Q: Which surface of the target does this binder cover? The target is triosephosphate isomerase from a Micrarchaeota archaeon, and the design is an 89-residue minibinder.

Target sequence: MVIVLNLKTYQETISKALLFTDIASEVVEETGVRIVICPPAPFLKEAAERFSDVFAQHTDPYPPGAHTGSIPAELLKSLSVKGSLVNHSEKRISMEDIKRVLSHLHALTLETIVCAESPQEAAEIATLAPIHVAIEPPELIGSGKSVSTTKPEVITETVNKIKDSSNKVSILCGAGVSTKEDVKKALELGTDGILVASAFVKAQDPKSVLREFASVF

Starting binder: MKSPEEAKALFYRLMRVIHGKIDLAVQQGLIKKDDEEALLALKLQLAMEGMVGLTEEEKEQQMALFQERAAKRKAFLAEKEKEKEKEKQ

Predicted starting complex, target first:
Amino acid sequence: MVIVLNLKTYQETISKALLFTDIASEVVEETGVRIVICPPAPFLKEAAERFSDVFAQHTDPYPPGAHTGSIPAELLKSLSVKGSLVNHSEKRISMEDIKRVLSHLHALTLETIVCAESPQEAAEIATLAPIHVAIEPPELIGSGKSVSTTKPEVITETVNKIKDSSNKVSILCGAGVSTKEDVKKALELGTDGILVASAFVKAQDPKSVLREFASVF
Amino acid sequence: MKSPEEAKALFYRLMRVIHGKIDLAVQQGLIKKDDEEALLALKLQLAMEGMVGLTEEEKEQQMALFQERAAKRKAFLAEKEKEKEKEKQ
Repeated sequence: MVIVLNLKTYQETISKALLFTDIASEVVEETGVRIVICPPAPFLKEAAERFSDVFAQHTDPYPPGAHTGSIPAELLKSLSVKGSLVNHSEKRISMEDIKRVLSHLHALTLETIVCAESPQEAAEIATLAPIHVAIEPPELIGSGKSVSTTKPEVITETVNKIKDSSNKVSILCGAGVSTKEDVKKALELGTDGILVASAFVKAQDPKSVLREFASVF
Repeated sequence: MKSPEEAKALFYRLMRVIHGKIDLAVQQGLIKKDDEEALLALKLQLAMEGMVGLTEEEKEQQMALFQERAAKRKAFLAEKEKEKEKEKQ
């Protein structure tokens, strides 16, 4: 059971990434609910010094080497980052590259959250044995209309395909999760957690929203 | 004595280490994840170990932050229990 906070690169993120990291730490301590935070790459080192469950937003499929501008898994390990998002709709990669990134991350005992846009893609990704698959229909990303309440069949199909035929893969409900009721529905449909972005980052009181989500778990 | 910002930064660094050790202890079966009294006792023990080298004033700052978080955790768990009772009706 986990809440994943994808900070993306909103203006609020640029201004407050470390404040958001500290909020995640406070809510973990106050609630006991596991929270993962994914700040932009320039904040990873300092965030990981303050909070244990800090993940990158992206990992490149390269070993250390002549890869200007890339973020290989070994770089994340050196910063005490614990895992990474992979294949988010805003930064999709090929299935071949997903396999390579997972291989590199898992070899370093780093945790993986691979994003999928459909139940079929989620099932295909699950055969690669990521730690988590996040189901995020692109039409609902950033909409404020949760997949759990708007298209619950997407979630139930994903849960059935993955739980019946694959490895122990955690399933996260993404896309549009904004209310406590959205979270309740996501868990009732058989997911193991949520992936949230703007509902946290753009909230008037991010800590209050996060505690409210945590109270469902 | 550290500024409020410095004291919070230190608190988060301590909590990061403490959470890692508690997670390992739970994984190894040395403590149950729902045993709140044992978890609090272990957190306090680990916090004191992490404060070796701090002044008495700095230790007091850190202990106040830990106590504040412990109180908020008790309130959260009490509120969550009330919500569970309502949902069963």

A: It covers a mostly helical patch. Binder helix 1 lies against the target's acidic D22 to E29 stretch and its A48 to S52 segment, while helix 2 reaches target E29. Helix 3 runs past target E30 toward the target's C-terminus. All structures and outcomes here come from computation rather than experiment.

Q: How does the first trial, H19→R in binder helix 1, fare?

A: Predicted affinity rises, and this variant becomes the incumbent, the best design so far and the base for further mutations. Histidine's hydrogen bond to target E29 becomes a salt bridge. Arginine's dependable positive charge probably suits that carboxylate better.

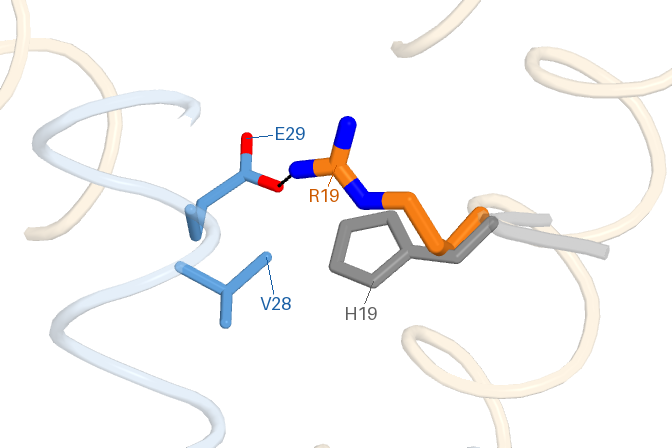
H19→R beside target V28 and E29, with the old side chain gray, the new one orange and target residues blue. Each close-up shows one of several predicted models, with close polar atoms joined by dashes; some don't hold up in repeat predictions, and the text doesn't count them.

Q: What about Y12→R, in the same helix?

A: It ranks lower and is dropped. Tyrosine rests against target D22, S25, E26 and R50 and hydrogen-bonds to E26. Arginine trades that broad fit for a salt bridge to D22, and sits near the positive R50, which may repel it.

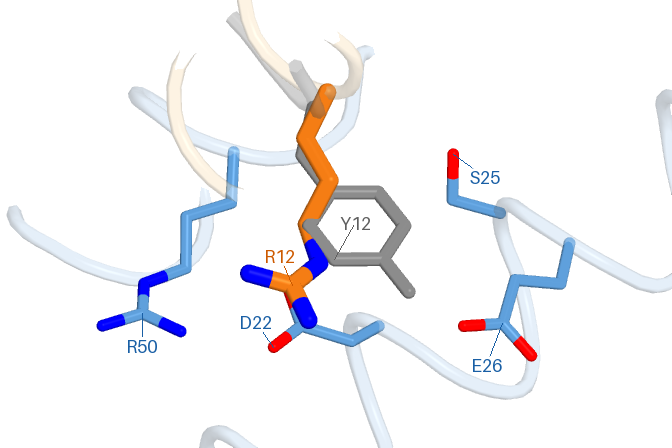
Y12→R with target D22, S25, E26 and R50.

Q: And R16→K, one turn along?

A: That is a predicted gain, so K16 joins R19 in the incumbent. Lysine keeps the hydrogen bond to the target's A48 backbone and the packing against R50, F51 and S52. Contact with target E49 goes, but so does a close approach to target K82. The shorter side chain may ease repulsion while still filling the site.

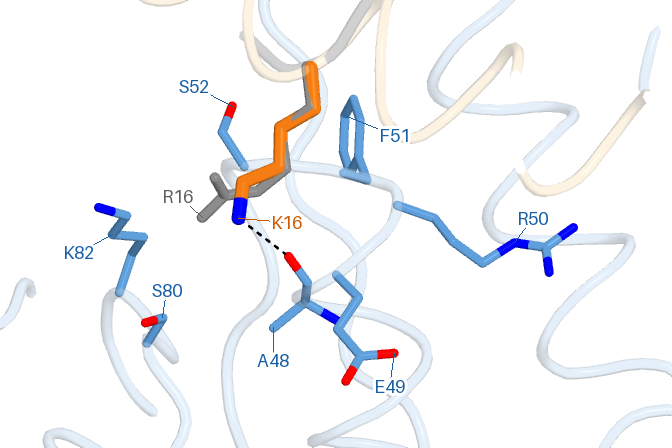
R16→K with target A48 through S52, S80 and K82.

Q: What does Y12→K do?

A: Predicted affinity falls sharply, and Y12 stays. Like arginine, lysine pairs with target D22 but gives up S25, E26 and R50. In both trials, binder R69 also loses its salt bridge to target E26. A flexible cation seems a poor substitute for the ring and its hydroxyl, even among acidic neighbours.

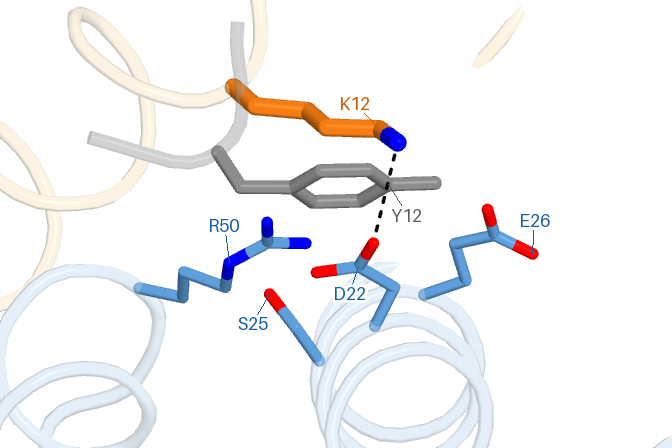
Y12→K with target D22, S25, E26 and R50.

Q: Moving to helix 3, how does R73→T compare?

A: It ranks far below the incumbent. Arginine lies against target E30 and hydrogen-bonds to the backbone of E30 and T31. Threonine is probably too short to do so, though the variant cannot be placed reliably and its contacts are unknown.

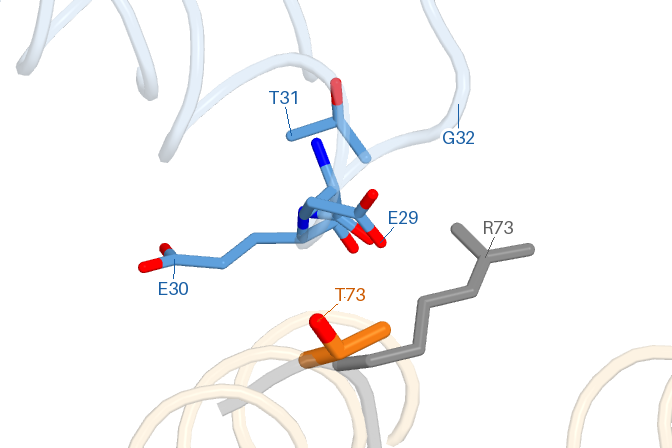
R73→T laid onto the earlier design's pose, with target E29, E30, T31 and G32.

Q: Farther along that helix, what comes of K80→Y?

A: Predicted affinity decreases, so K80 remains. Lysine donates a hydrogen bond to the backbone of F217, the target's last residue. Tyrosine instead leans on target E212 and S215, and the binder sits differently. The new packing apparently does not repay the lost polar contact.

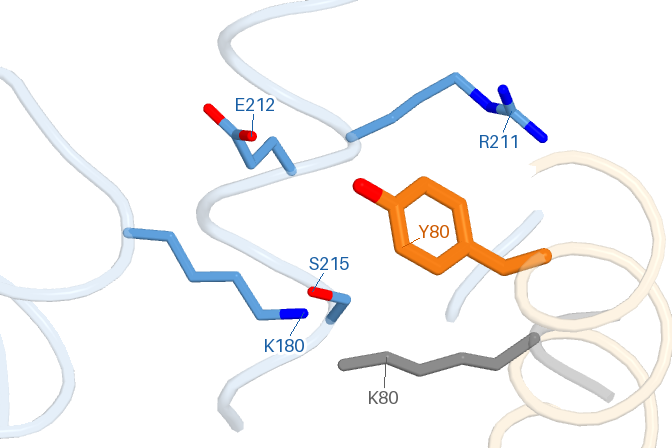
K80→Y with the old binder laid onto the new pose, near target K180, R211, E212 and S215.

Q: Suppose Y12→H, R69→H and K80→W come together?

A: The combination is a large predicted loss. It replaces the tyrosine on target D22 to E26, the arginine bridging to target E26 and E30, and the lysine reaching target F217. No dependable binding arrangement emerges, and the blame cannot be divided among the mutations.

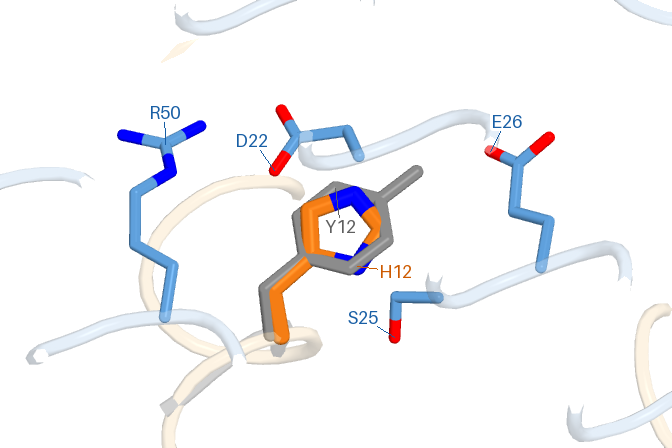
Y12→H laid onto the earlier design's pose, with target D22, S25, E26 and R50.

Q: What about R69→E, K72→E and F76→H, all in helix 3?

A: This variant heavily underperforms the incumbent in silico, and its position on the target is uncertain. All three original residues contact target E30, and F76 also covers target T31 and S215. Glutamates facing an acidic patch could be repelled, and histidine is less hydrophobic than phenylalanine, but neither effect is isolated.

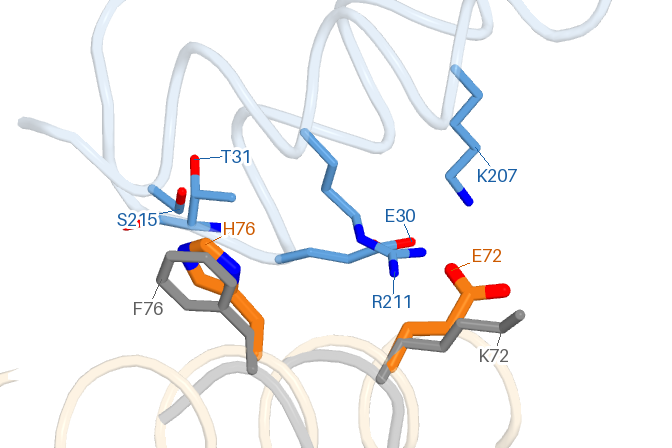
F76→H and K72→E laid onto the earlier design's pose, with target E30, T31, K207, R211 and S215.

Q: Back in helix 1, how does M15→Y do?

A: Predicted affinity falls a long way, and M15 is retained. Methionine fits against target S25 and E29, whereas tyrosine contacts target M1. Binder R69 also loses its salt bridges to target E26 and E30. The rigid ring may not fit where the flexible chain does, displacing the binder.

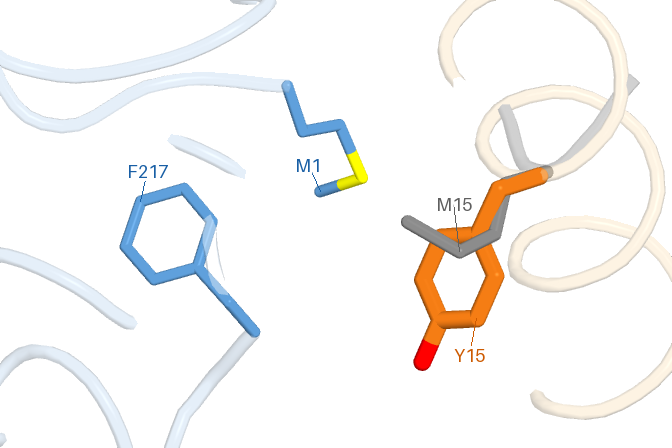
M15→Y with the old binder laid onto the new pose, near target M1 and F217.

Q: And the trial combining Y12→K, K16→N and R19→H?

A: It ranks much lower, with no trustworthy placement from which to read new contacts. Lysine at 12 and histidine at 19 each trail the incumbent's residue in single comparisons. Asparagine may also be too short to reach the target's A48 backbone as K16 does, but its share is unknown.

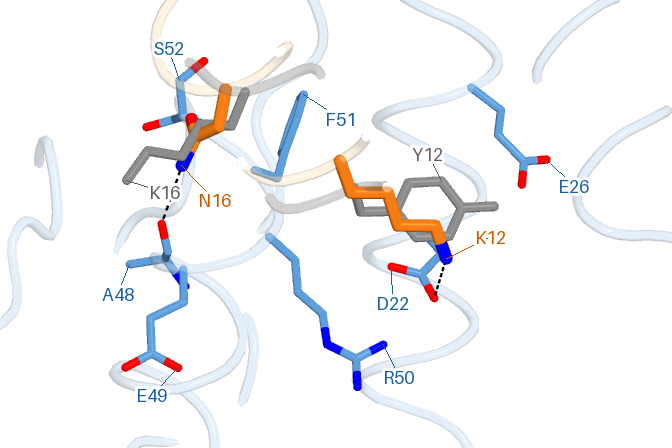
K16→N and Y12→K with target D22, E26 and A48 through S52.

Q: What happens with R19→T, plus L65→F and L77→M in helix 3?

A: Predicted affinity decreases greatly, and none is kept. Arginine's packing on target V28 and salt bridge to E29 give way to a threonine that only grazes E29. Binder position 65 makes no lasting contact either way. M77 gains contact with target T31, while binder R73 shifts its backbone hydrogen bonding from target E30 and T31 to E29. Losing R19 is a plausible cause, though not a separable one.

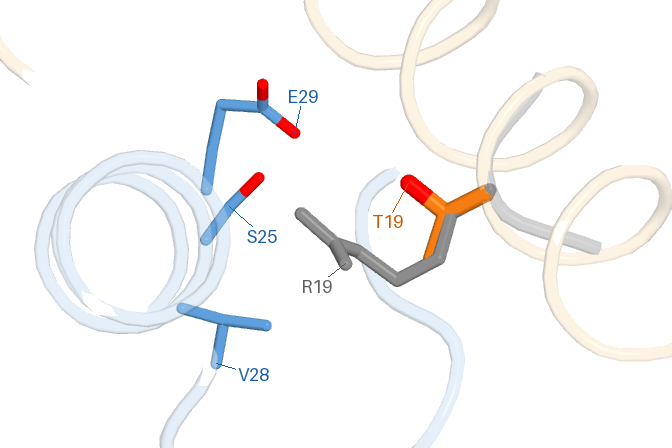
R19→T with target S25, V28 and E29.

Q: How does K16→G turn out?

A: It brings a large predicted loss, so lysine stays. Glycine has no side chain to reach the target's A48 backbone or lie along R50 to S52, and it may also loosen helix 1. Simply removing charge near target K82 appears insufficient if those contacts go too.

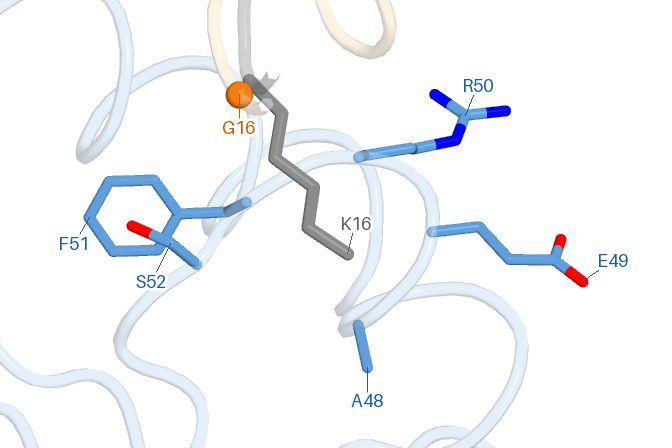
K16→G with target A48 through S52.

Q: What is the result of R73→P?

A: It ranks far lower. The hydrogen bonds to the target's E30 and T31 backbone vanish, and the binder adopts another placement, with proline only brushing target E49 and R50. Like threonine, proline lacks arginine's reach and charge, and it may distort helix 3 as well.

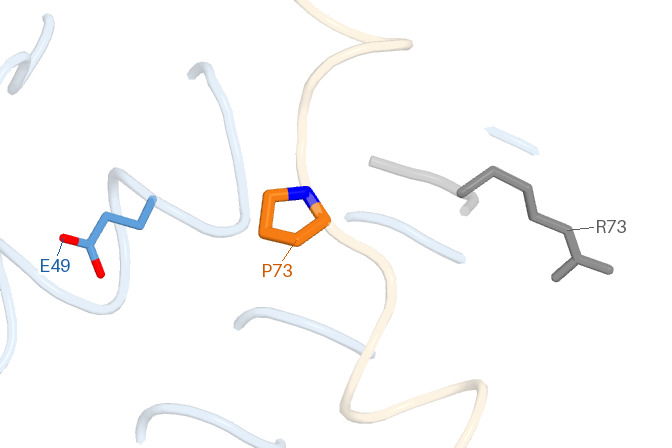
R73→P with the old binder laid onto the new pose, near target E49.

Q: What about A9→E in helix 1, with A71→E and K72→A in helix 3?

A: Predicted affinity increases, and all three enter the incumbent. A72 still touches target E30 but no longer puts a positive charge near target K207, which may help. Position 71 stays off the interface. Position 9 goes from skimming target R50 to sitting near the like-charged E46, which does not explain a gain. Elsewhere, binder R19 adds hydrogen bonds to target S25 and binder K43 settles against target E29, while binder R69 loses its bridge to target E26. No single mutation can take the credit.

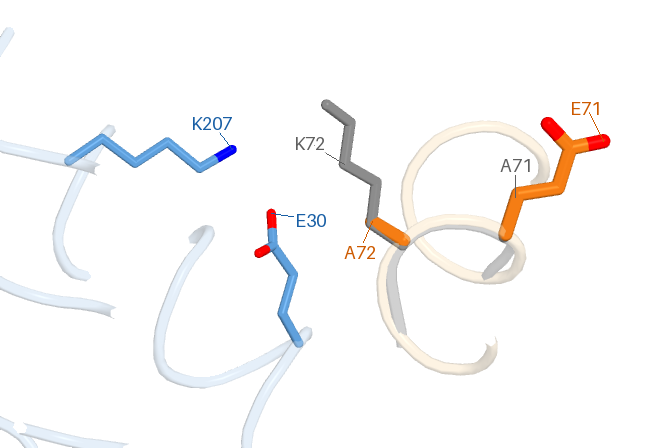
K72→A and A71→E with target E30 and K207.

Q: And R13→V and R19→M in helix 1, with F76→D in helix 3?

A: That set underperforms in silico by a wide margin, and its docking is unresolved. In the incumbent, R13 hardly reaches target E49, R19 engages target S25, V28 and E29, and F76 lies across target E30, T31, R211 and S215. Methionine cannot form a salt bridge, and aspartate would swap a broad ring for negative charge beside E30. Either could contribute.

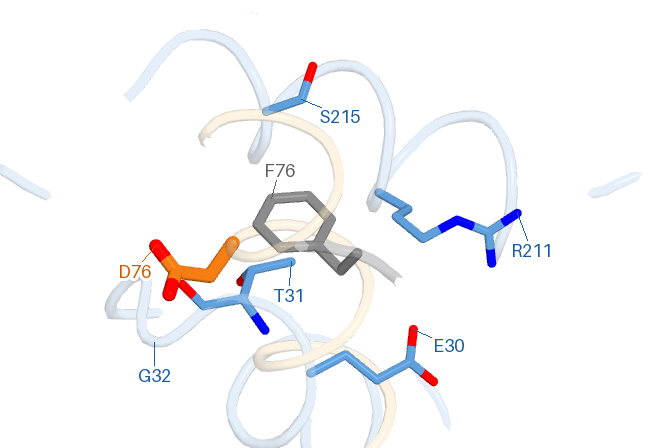
F76→D laid onto the earlier design's pose, with target E30, T31, G32, R211 and S215.

Q: Which design is best overall?

A: The one carrying A9→E, R16→K, H19→R, A71→E and K72→A. It ranks far higher than the start, and its interface is predicted with confidence.

Final binder: MKSPEEAKELFYRLMKVIRGKIDLAVQQGLIKKDDEEALLALKLQLAMEGMVGLTEEEKEQQMALFQERAEARKAFLAEKEKEKEKEKQ

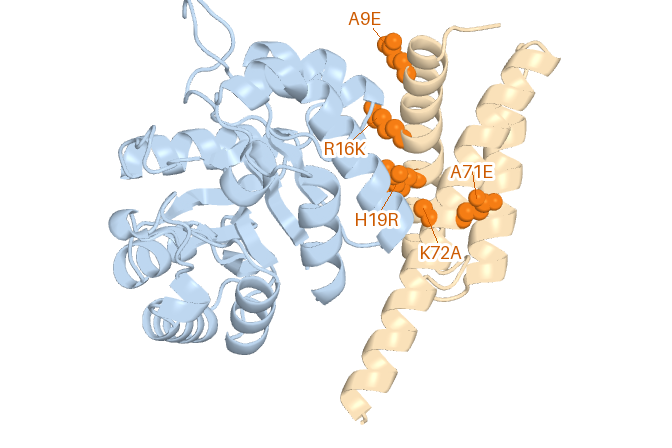
The final complex, with the target pale blue, the binder pale orange and side chains that differ from the start as orange spheres.

Q: So what does this target want from a binder?

A: In helix 1, the predictions favor tyrosine at 12 spread over target D22 to E26, flexible methionine at 15, lysine at 16 reaching the target's A48 backbone, and arginine at 19 paired with target E29. In helix 3, they favor long hydrogen-bond donors, R73 and K80, that reach the target's backbone.

Support for binder R69 bridging to target E30, an aromatic F76 and a small, neutral A72 comes only from combined mutations. The modelled salt bridges from binder K43 to target E29 and from binder E83 to target K180 are never tested directly.

The predictions disfavor trading Y12 for a cation, putting tyrosine at 15 or 80, and placing glycine at 16 or threonine or proline at 73. Acidic residues facing target E30 also look risky. Positive charge appears most useful where it reaches a carboxylate or backbone oxygen without sacrificing packing or crowding the target's own lysines and arginines.